# Design review: a minibinder against a CopZ zinc binding domain-containing protein

Target, a CopZ zinc binding domain-containing protein from the Terrabacteria group: MGPCCDSSSSQDAVYTCPQNQQRGKPVHLITLKSLLTPSALARLEPQRQYRFCDAPDCPIVYFSNQGDTFTTQDLEVSIFQKDRGDEVLVCYCFGWSRQRLRNERISTGYSTAIESITAHVKANRCGCEVNNPQGSCCLGNVRRVIQASQQP

Starting minibinder, 91 residues: GGEKLTKEEADEKIEELRMFYEAKKELYGKARKRGKIVPPFDAKRMKRWIKNLYRNATPEQRKRVKEILKKLIKVMPEKAAKELRELLKEL

The site combines a helical stretch of the target, including S34, P38, S39 and L41, with loops carrying E76, F94, V130 and N131. The binder meets it with its first two helices and the loop between them. All structures and binding effects described here are computed, and would need confirming by experiment. Each variant is made from the working design, the best so far, and compared with it.

1. E16T replaces a first-helix glutamate that hydrogen-bonds to target S39 and rests against A42. The variant is a much poorer predicted binder. It has no reliable modelled placement, so contacts cannot explain the loss, though short, branched threonine may suit this helix badly.

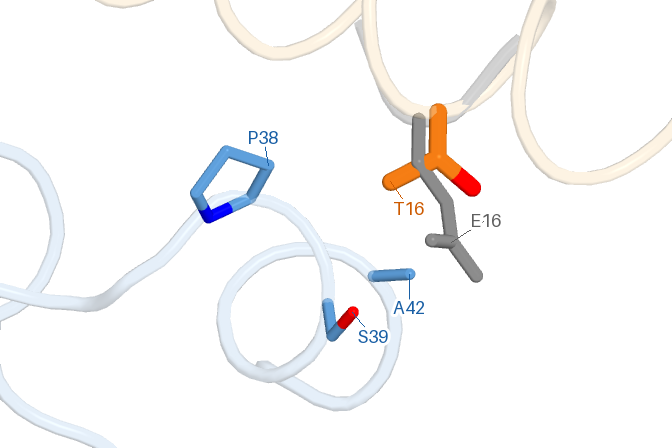
E16T, with the old side chain in gray, the new in orange and target P38, S39 and A42 in blue. In every panel, a dashed line is a polar contact in that particular model; a bond that most other predictions lack is treated as absent in the text.

2. P39R changes a loop proline lying against target N131. The modelled interface improves, and this becomes the working design. Arginine keeps that contact, hydrogen-bonds to target S34, touches L35 and V77, and forms a salt bridge with E76, while its backbone bonds to N131. Its reach, its charge and a backbone NH that proline lacks probably all help.

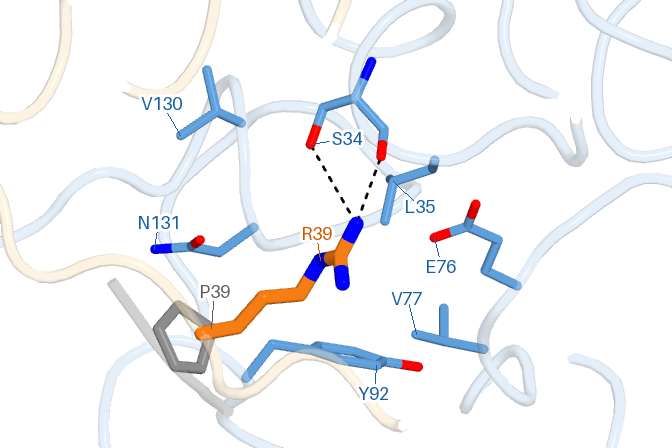
P39R among target S34, L35, E76, V77 and N131.

3. I37L alters a loop residue that sits against target F94 and R125 and makes backbone hydrogen bonds to R125 and N131. Predicted binding is weaker. Leucine keeps all the same partners, so the contacts leave the difference unexplained.

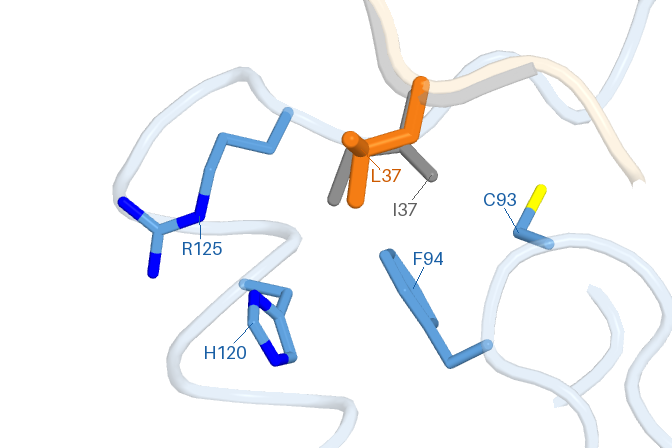
I37L beside target C93, F94, H120 and R125.

4. E26W replaces a first-helix glutamate that forms a salt bridge with target K33. The variant is predicted to bind more weakly. Tryptophan lies against target I30 and K33, but this packing apparently does not repay the lost charge pair.

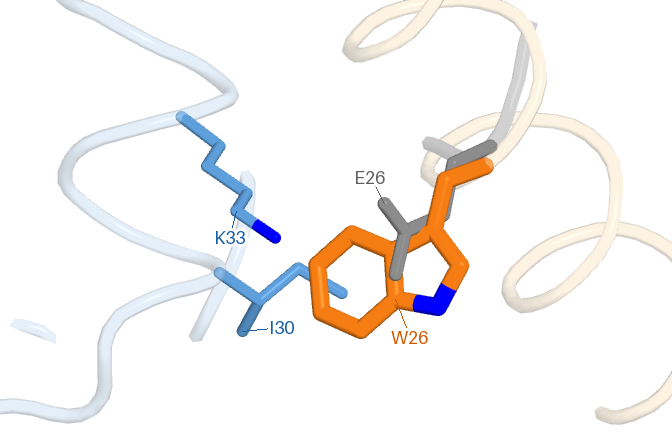
E26W with target I30 and K33.

5. L27H changes a first-helix leucine touching target S34 and V130. The modelled interface deteriorates. Histidine retains only V130, and binder F20 loses target E76, although binder K36 gains packing. A polar ring may fit poorly beside the nonpolar valine.

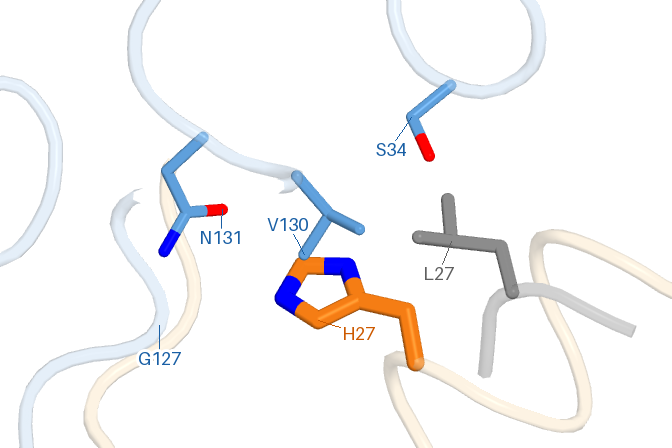
L27H near target S34, G127, V130 and N131.

6. K36R/V38Y alters the loop, where the lysine hydrogen-bonds to target N124 and the valine grazes N131. The pair is predicted to weaken binding. Tyrosine meets target C93, F94 and G95, but arginine only brushes R125, and binder I37 loses its backbone hydrogen bonds. Disturbed loop bonding may outweigh the added packing.

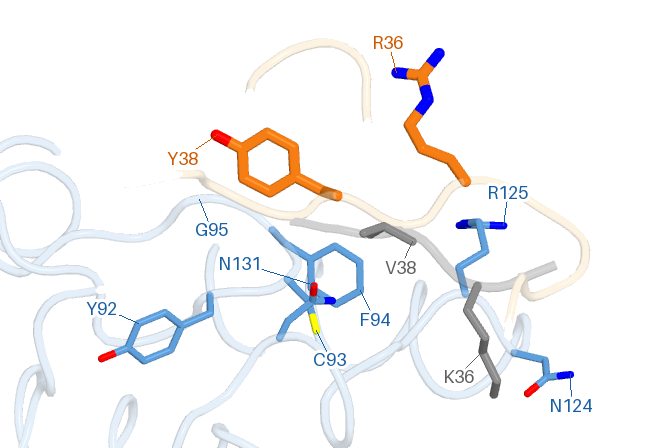
K36R/V38Y with target C93, F94, G95, N124, R125 and N131.

7. K36A/I37F replaces the same N124-bonded lysine and the isoleucine beside target F94 and R125. This is a poorer predicted binder. Alanine makes only glancing contact, phenylalanine lies against target C93 and F94 with its backbone bonds intact, and binder R39 loses its salt bridge. The missing polar contacts are a plausible cause, and either replacement could be responsible.

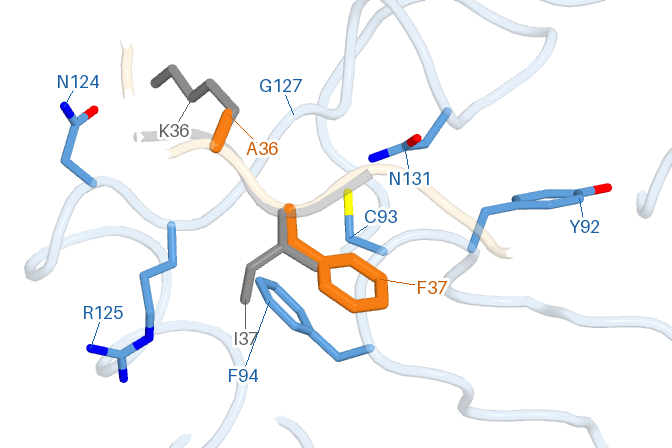
K36A/I37F with target C93, F94, N124, R125 and G127.

8. E16L changes the glutamate that, in the working design, touches target P38, S39 and A42 and hydrogen-bonds to S39. Predicted binding is weaker. Leucine keeps P38 and A42 but leaves S39 altogether, suggesting that the serine prefers a polar neighbour.

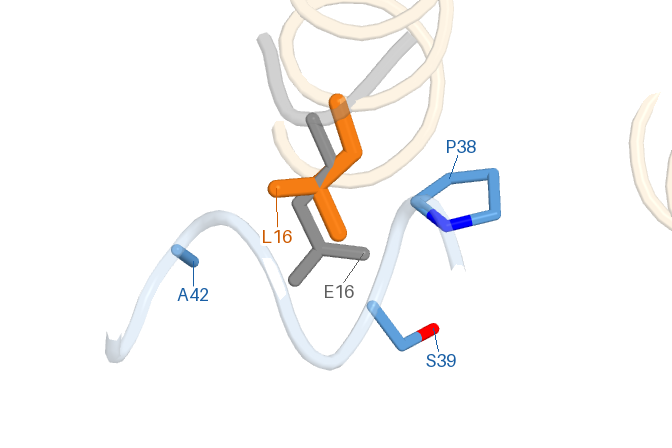
E16L beside target P38, S39 and A42.

9. R34H/V38Y replaces a first-helix arginine with no lasting target contact and the loop valine that skims target N131. The modelled interface deteriorates. Histidine also finds no partner, and tyrosine now touches target V130. Binder F20, R39 and F41 all lose interactions with target E76, which may account for the decline.

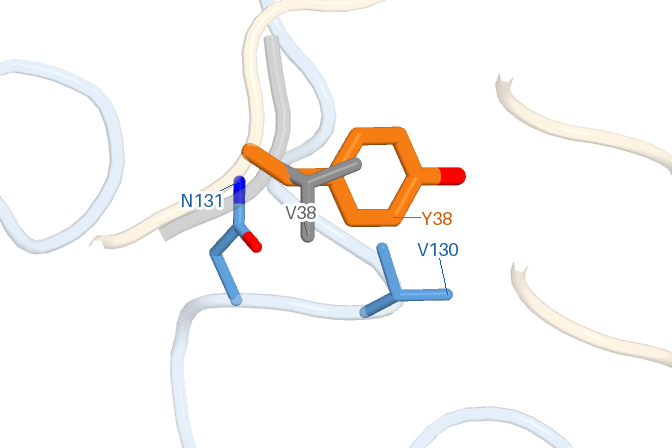
V38Y near target V130 and N131.

10. K24D reverses the charge of a first-helix lysine that bonds to the backbone of target S34 and pairs with E76. The variant is predicted to bind more weakly. Aspartate holds no persistent contact, and binder I37 loses target R125, while binder R45 picks up E76. A short acid probably cannot reach S34 and may be repelled by E76.

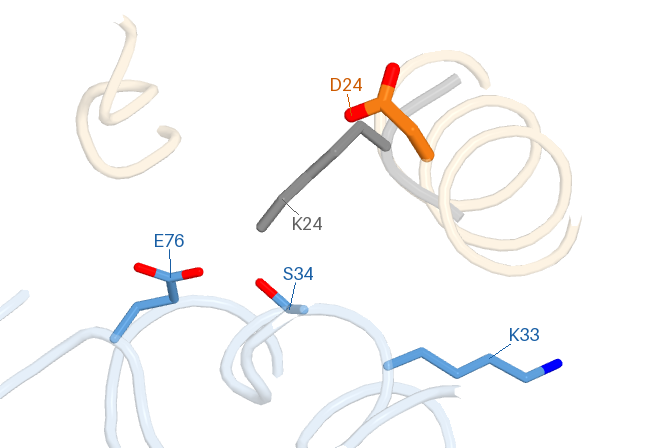
K24D with target K33, S34 and E76.

11. K36R, now alone, replaces the lysine bonded to the side chain and backbone of target N124. It is predicted to weaken binding. Arginine bonds to the backbone of target C126 instead, and binder F20 loses target E76. Every replacement of K36 so far gives up the N124 bonds, which suggests they matter.

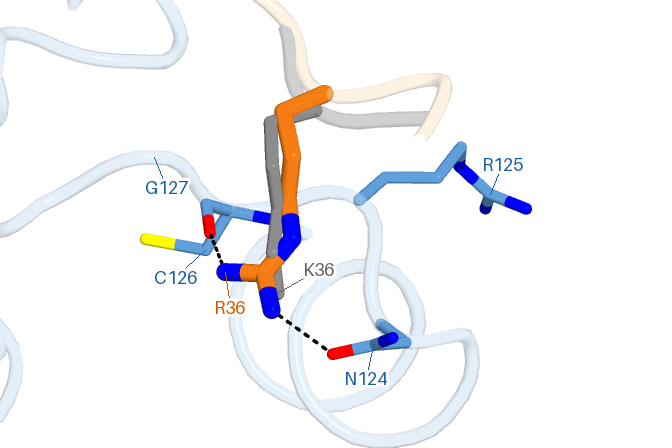
K36R beside target N124, R125, C126 and G127.

12. E16Y/K24A replaces both the glutamate bonded to target S39 and the lysine engaging target S34 and E76. Predicted binding is much weaker. No dependable complex emerges, so the effects cannot be separated, though losing polar contacts at both positions is a plausible cause.

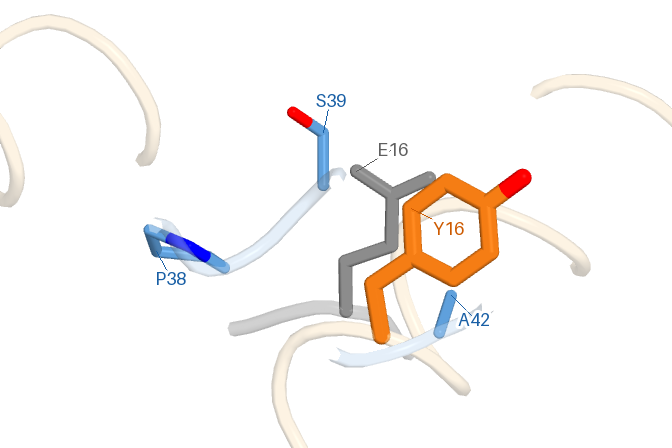
E16Y near target P38, S39 and A42.

13. F20M changes a first-helix phenylalanine resting on target P38 and E76. The result is a poorer predicted binder. Methionine keeps only P38, while binder F41 and M46 lose target E76 and P38 respectively. The flexible chain may support this region less well.

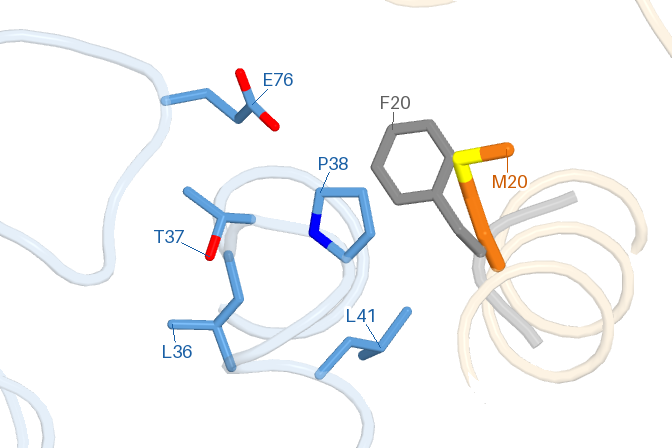
F20M with target T37, P38, L41 and E76.

14. F20L/L27V replaces that phenylalanine, against target P38 and E76, and the leucine against target S34 and V130. The variant is predicted to bind much more tightly and becomes the working design. Binder L20 touches target P38 and L41, and binder V27 adds I30 and K33 to the old partners. Binder A23 and E26 gain target L41 and I30 respectively, although E16 loses its hydrogen bond. Smaller branched side chains may let the helix settle closer, but neither replacement is tested alone.

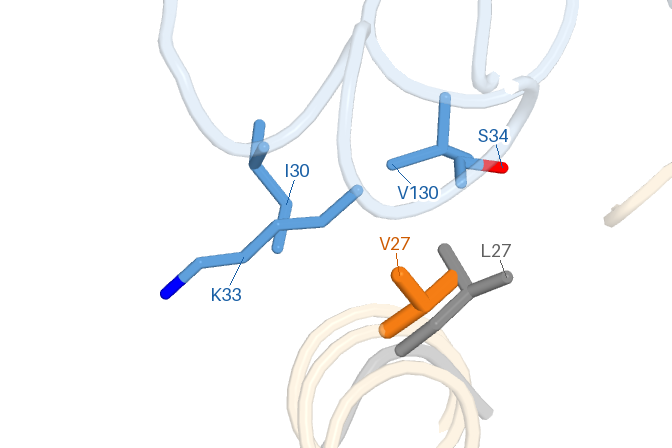
L27V among target I30, K33, S34 and V130.

15. I37M changes the loop isoleucine lying against target F94 and R125. Predicted binding is essentially unchanged, and the working design keeps isoleucine. Methionine preserves the packing and backbone bonds. Leucine does too, so contacts do not explain why the two fare differently.

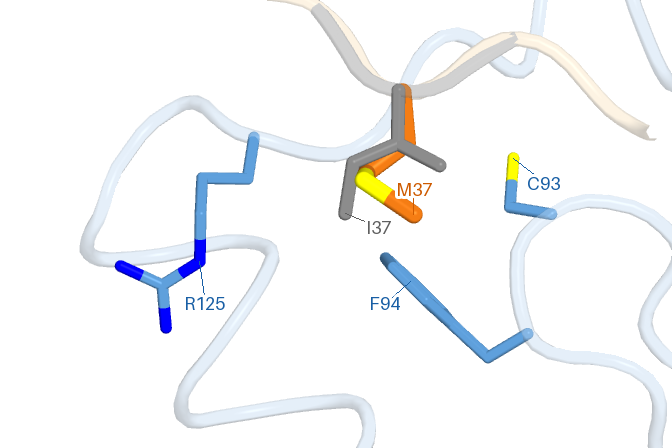
I37M beside target C93, F94 and R125.

16. A23G/F41L replaces a first-helix alanine against target K33 and L41 and a loop phenylalanine that grazes target E76. The modelled interface deteriorates sharply. Neither new residue stays in contact, binder E26 loses target I30, and binder K36 loses its bond to the N124 backbone. Lost packing beneath the helix may be responsible.

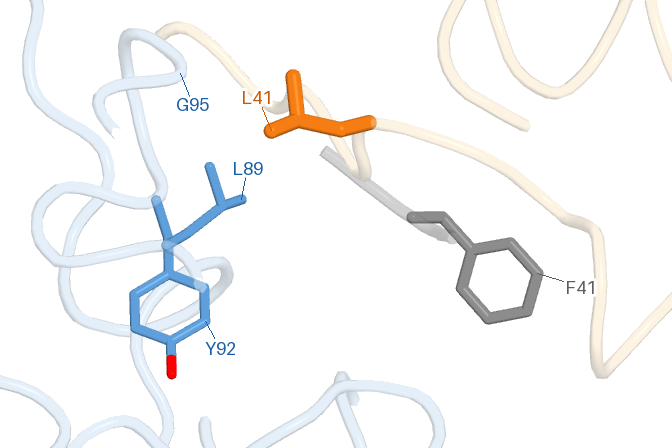
F41L near target L89, Y92 and G95, with the old binder overlaid on the new pose.

17. A23G alone removes the methyl group touching target K33 and L41. Predicted binding is much weaker, so this replacement suffices for a large loss. Glycine has no stable partner, binder E26 again loses target I30, and binder E16 shifts from target P38 and S39 to A42. Alanine probably both fills a small space and steadies the helix.

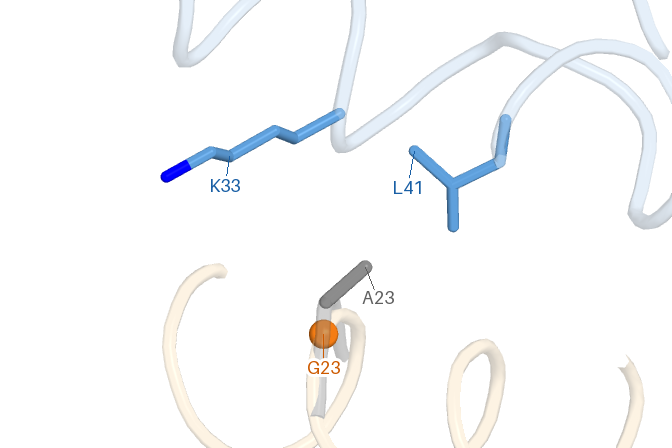
A23G with target K33 and L41.

18. K30Y replaces a first-helix lysine that has no sustained contact with the target. It is predicted to strengthen binding and is carried forward. Tyrosine lies against target I30, E129 and V130 and hydrogen-bonds to E129. Binder K36 trades the backbone of target N124 for that of C126, and binder R39 gains a bond to S34. A ring with a hydroxyl seems well suited to this partly nonpolar, partly acidic patch.

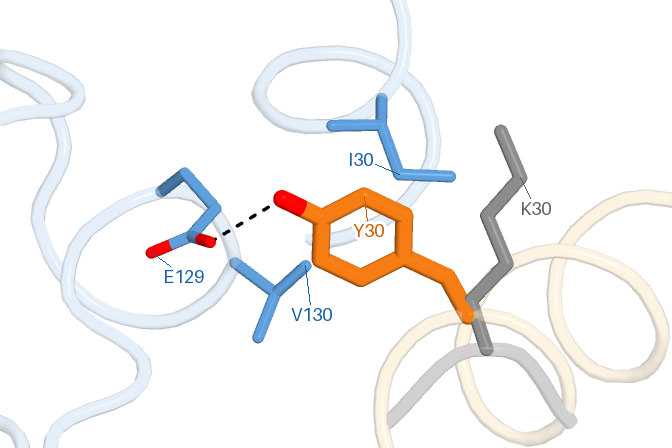
K30Y among target I30, E129 and V130.

The best design overall, F20L/L27V/K30Y/P39R, is a much better predicted binder than the start: GGEKLTKEEADEKIEELRMLYEAKKEVYGYARKRGKIVRPFDAKRMKRWIKNLYRNATPEQRKRVKEILKKLIKVMPEKAAKELRELLKEL

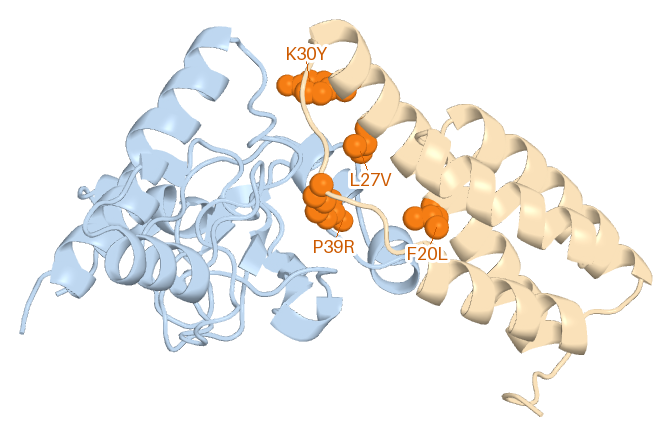
The final complex, with the target in pale blue, the binder in pale orange and the F20L/L27V/K30Y/P39R side chains as orange spheres.

The predictions favor a first helix with compact nonpolar side chains, binder L20, A23 and V27, facing target P38, L41, K33, I30 and V130. Around them, they favor tyrosine at binder position 30 to reach target E129, and glutamates at 16 and 26 facing target S39 and K33. In the binder's loop, they favor lysine at 36 for target N124, isoleucine or methionine at 37 against F94 with its backbone bonded to R125 and N131, and arginine at 39 reaching S34 and L35.

On the binder, the predictions disfavor glycine at 23 and threonine at 16 most clearly. They also count against leucine at 16 or 37, methionine at 20, aspartate at 24, tryptophan at 26, histidine at 27 and arginine at 36. Added aromatic bulk at 37 or 38 brings no predicted gain, though it is tried only alongside other replacements.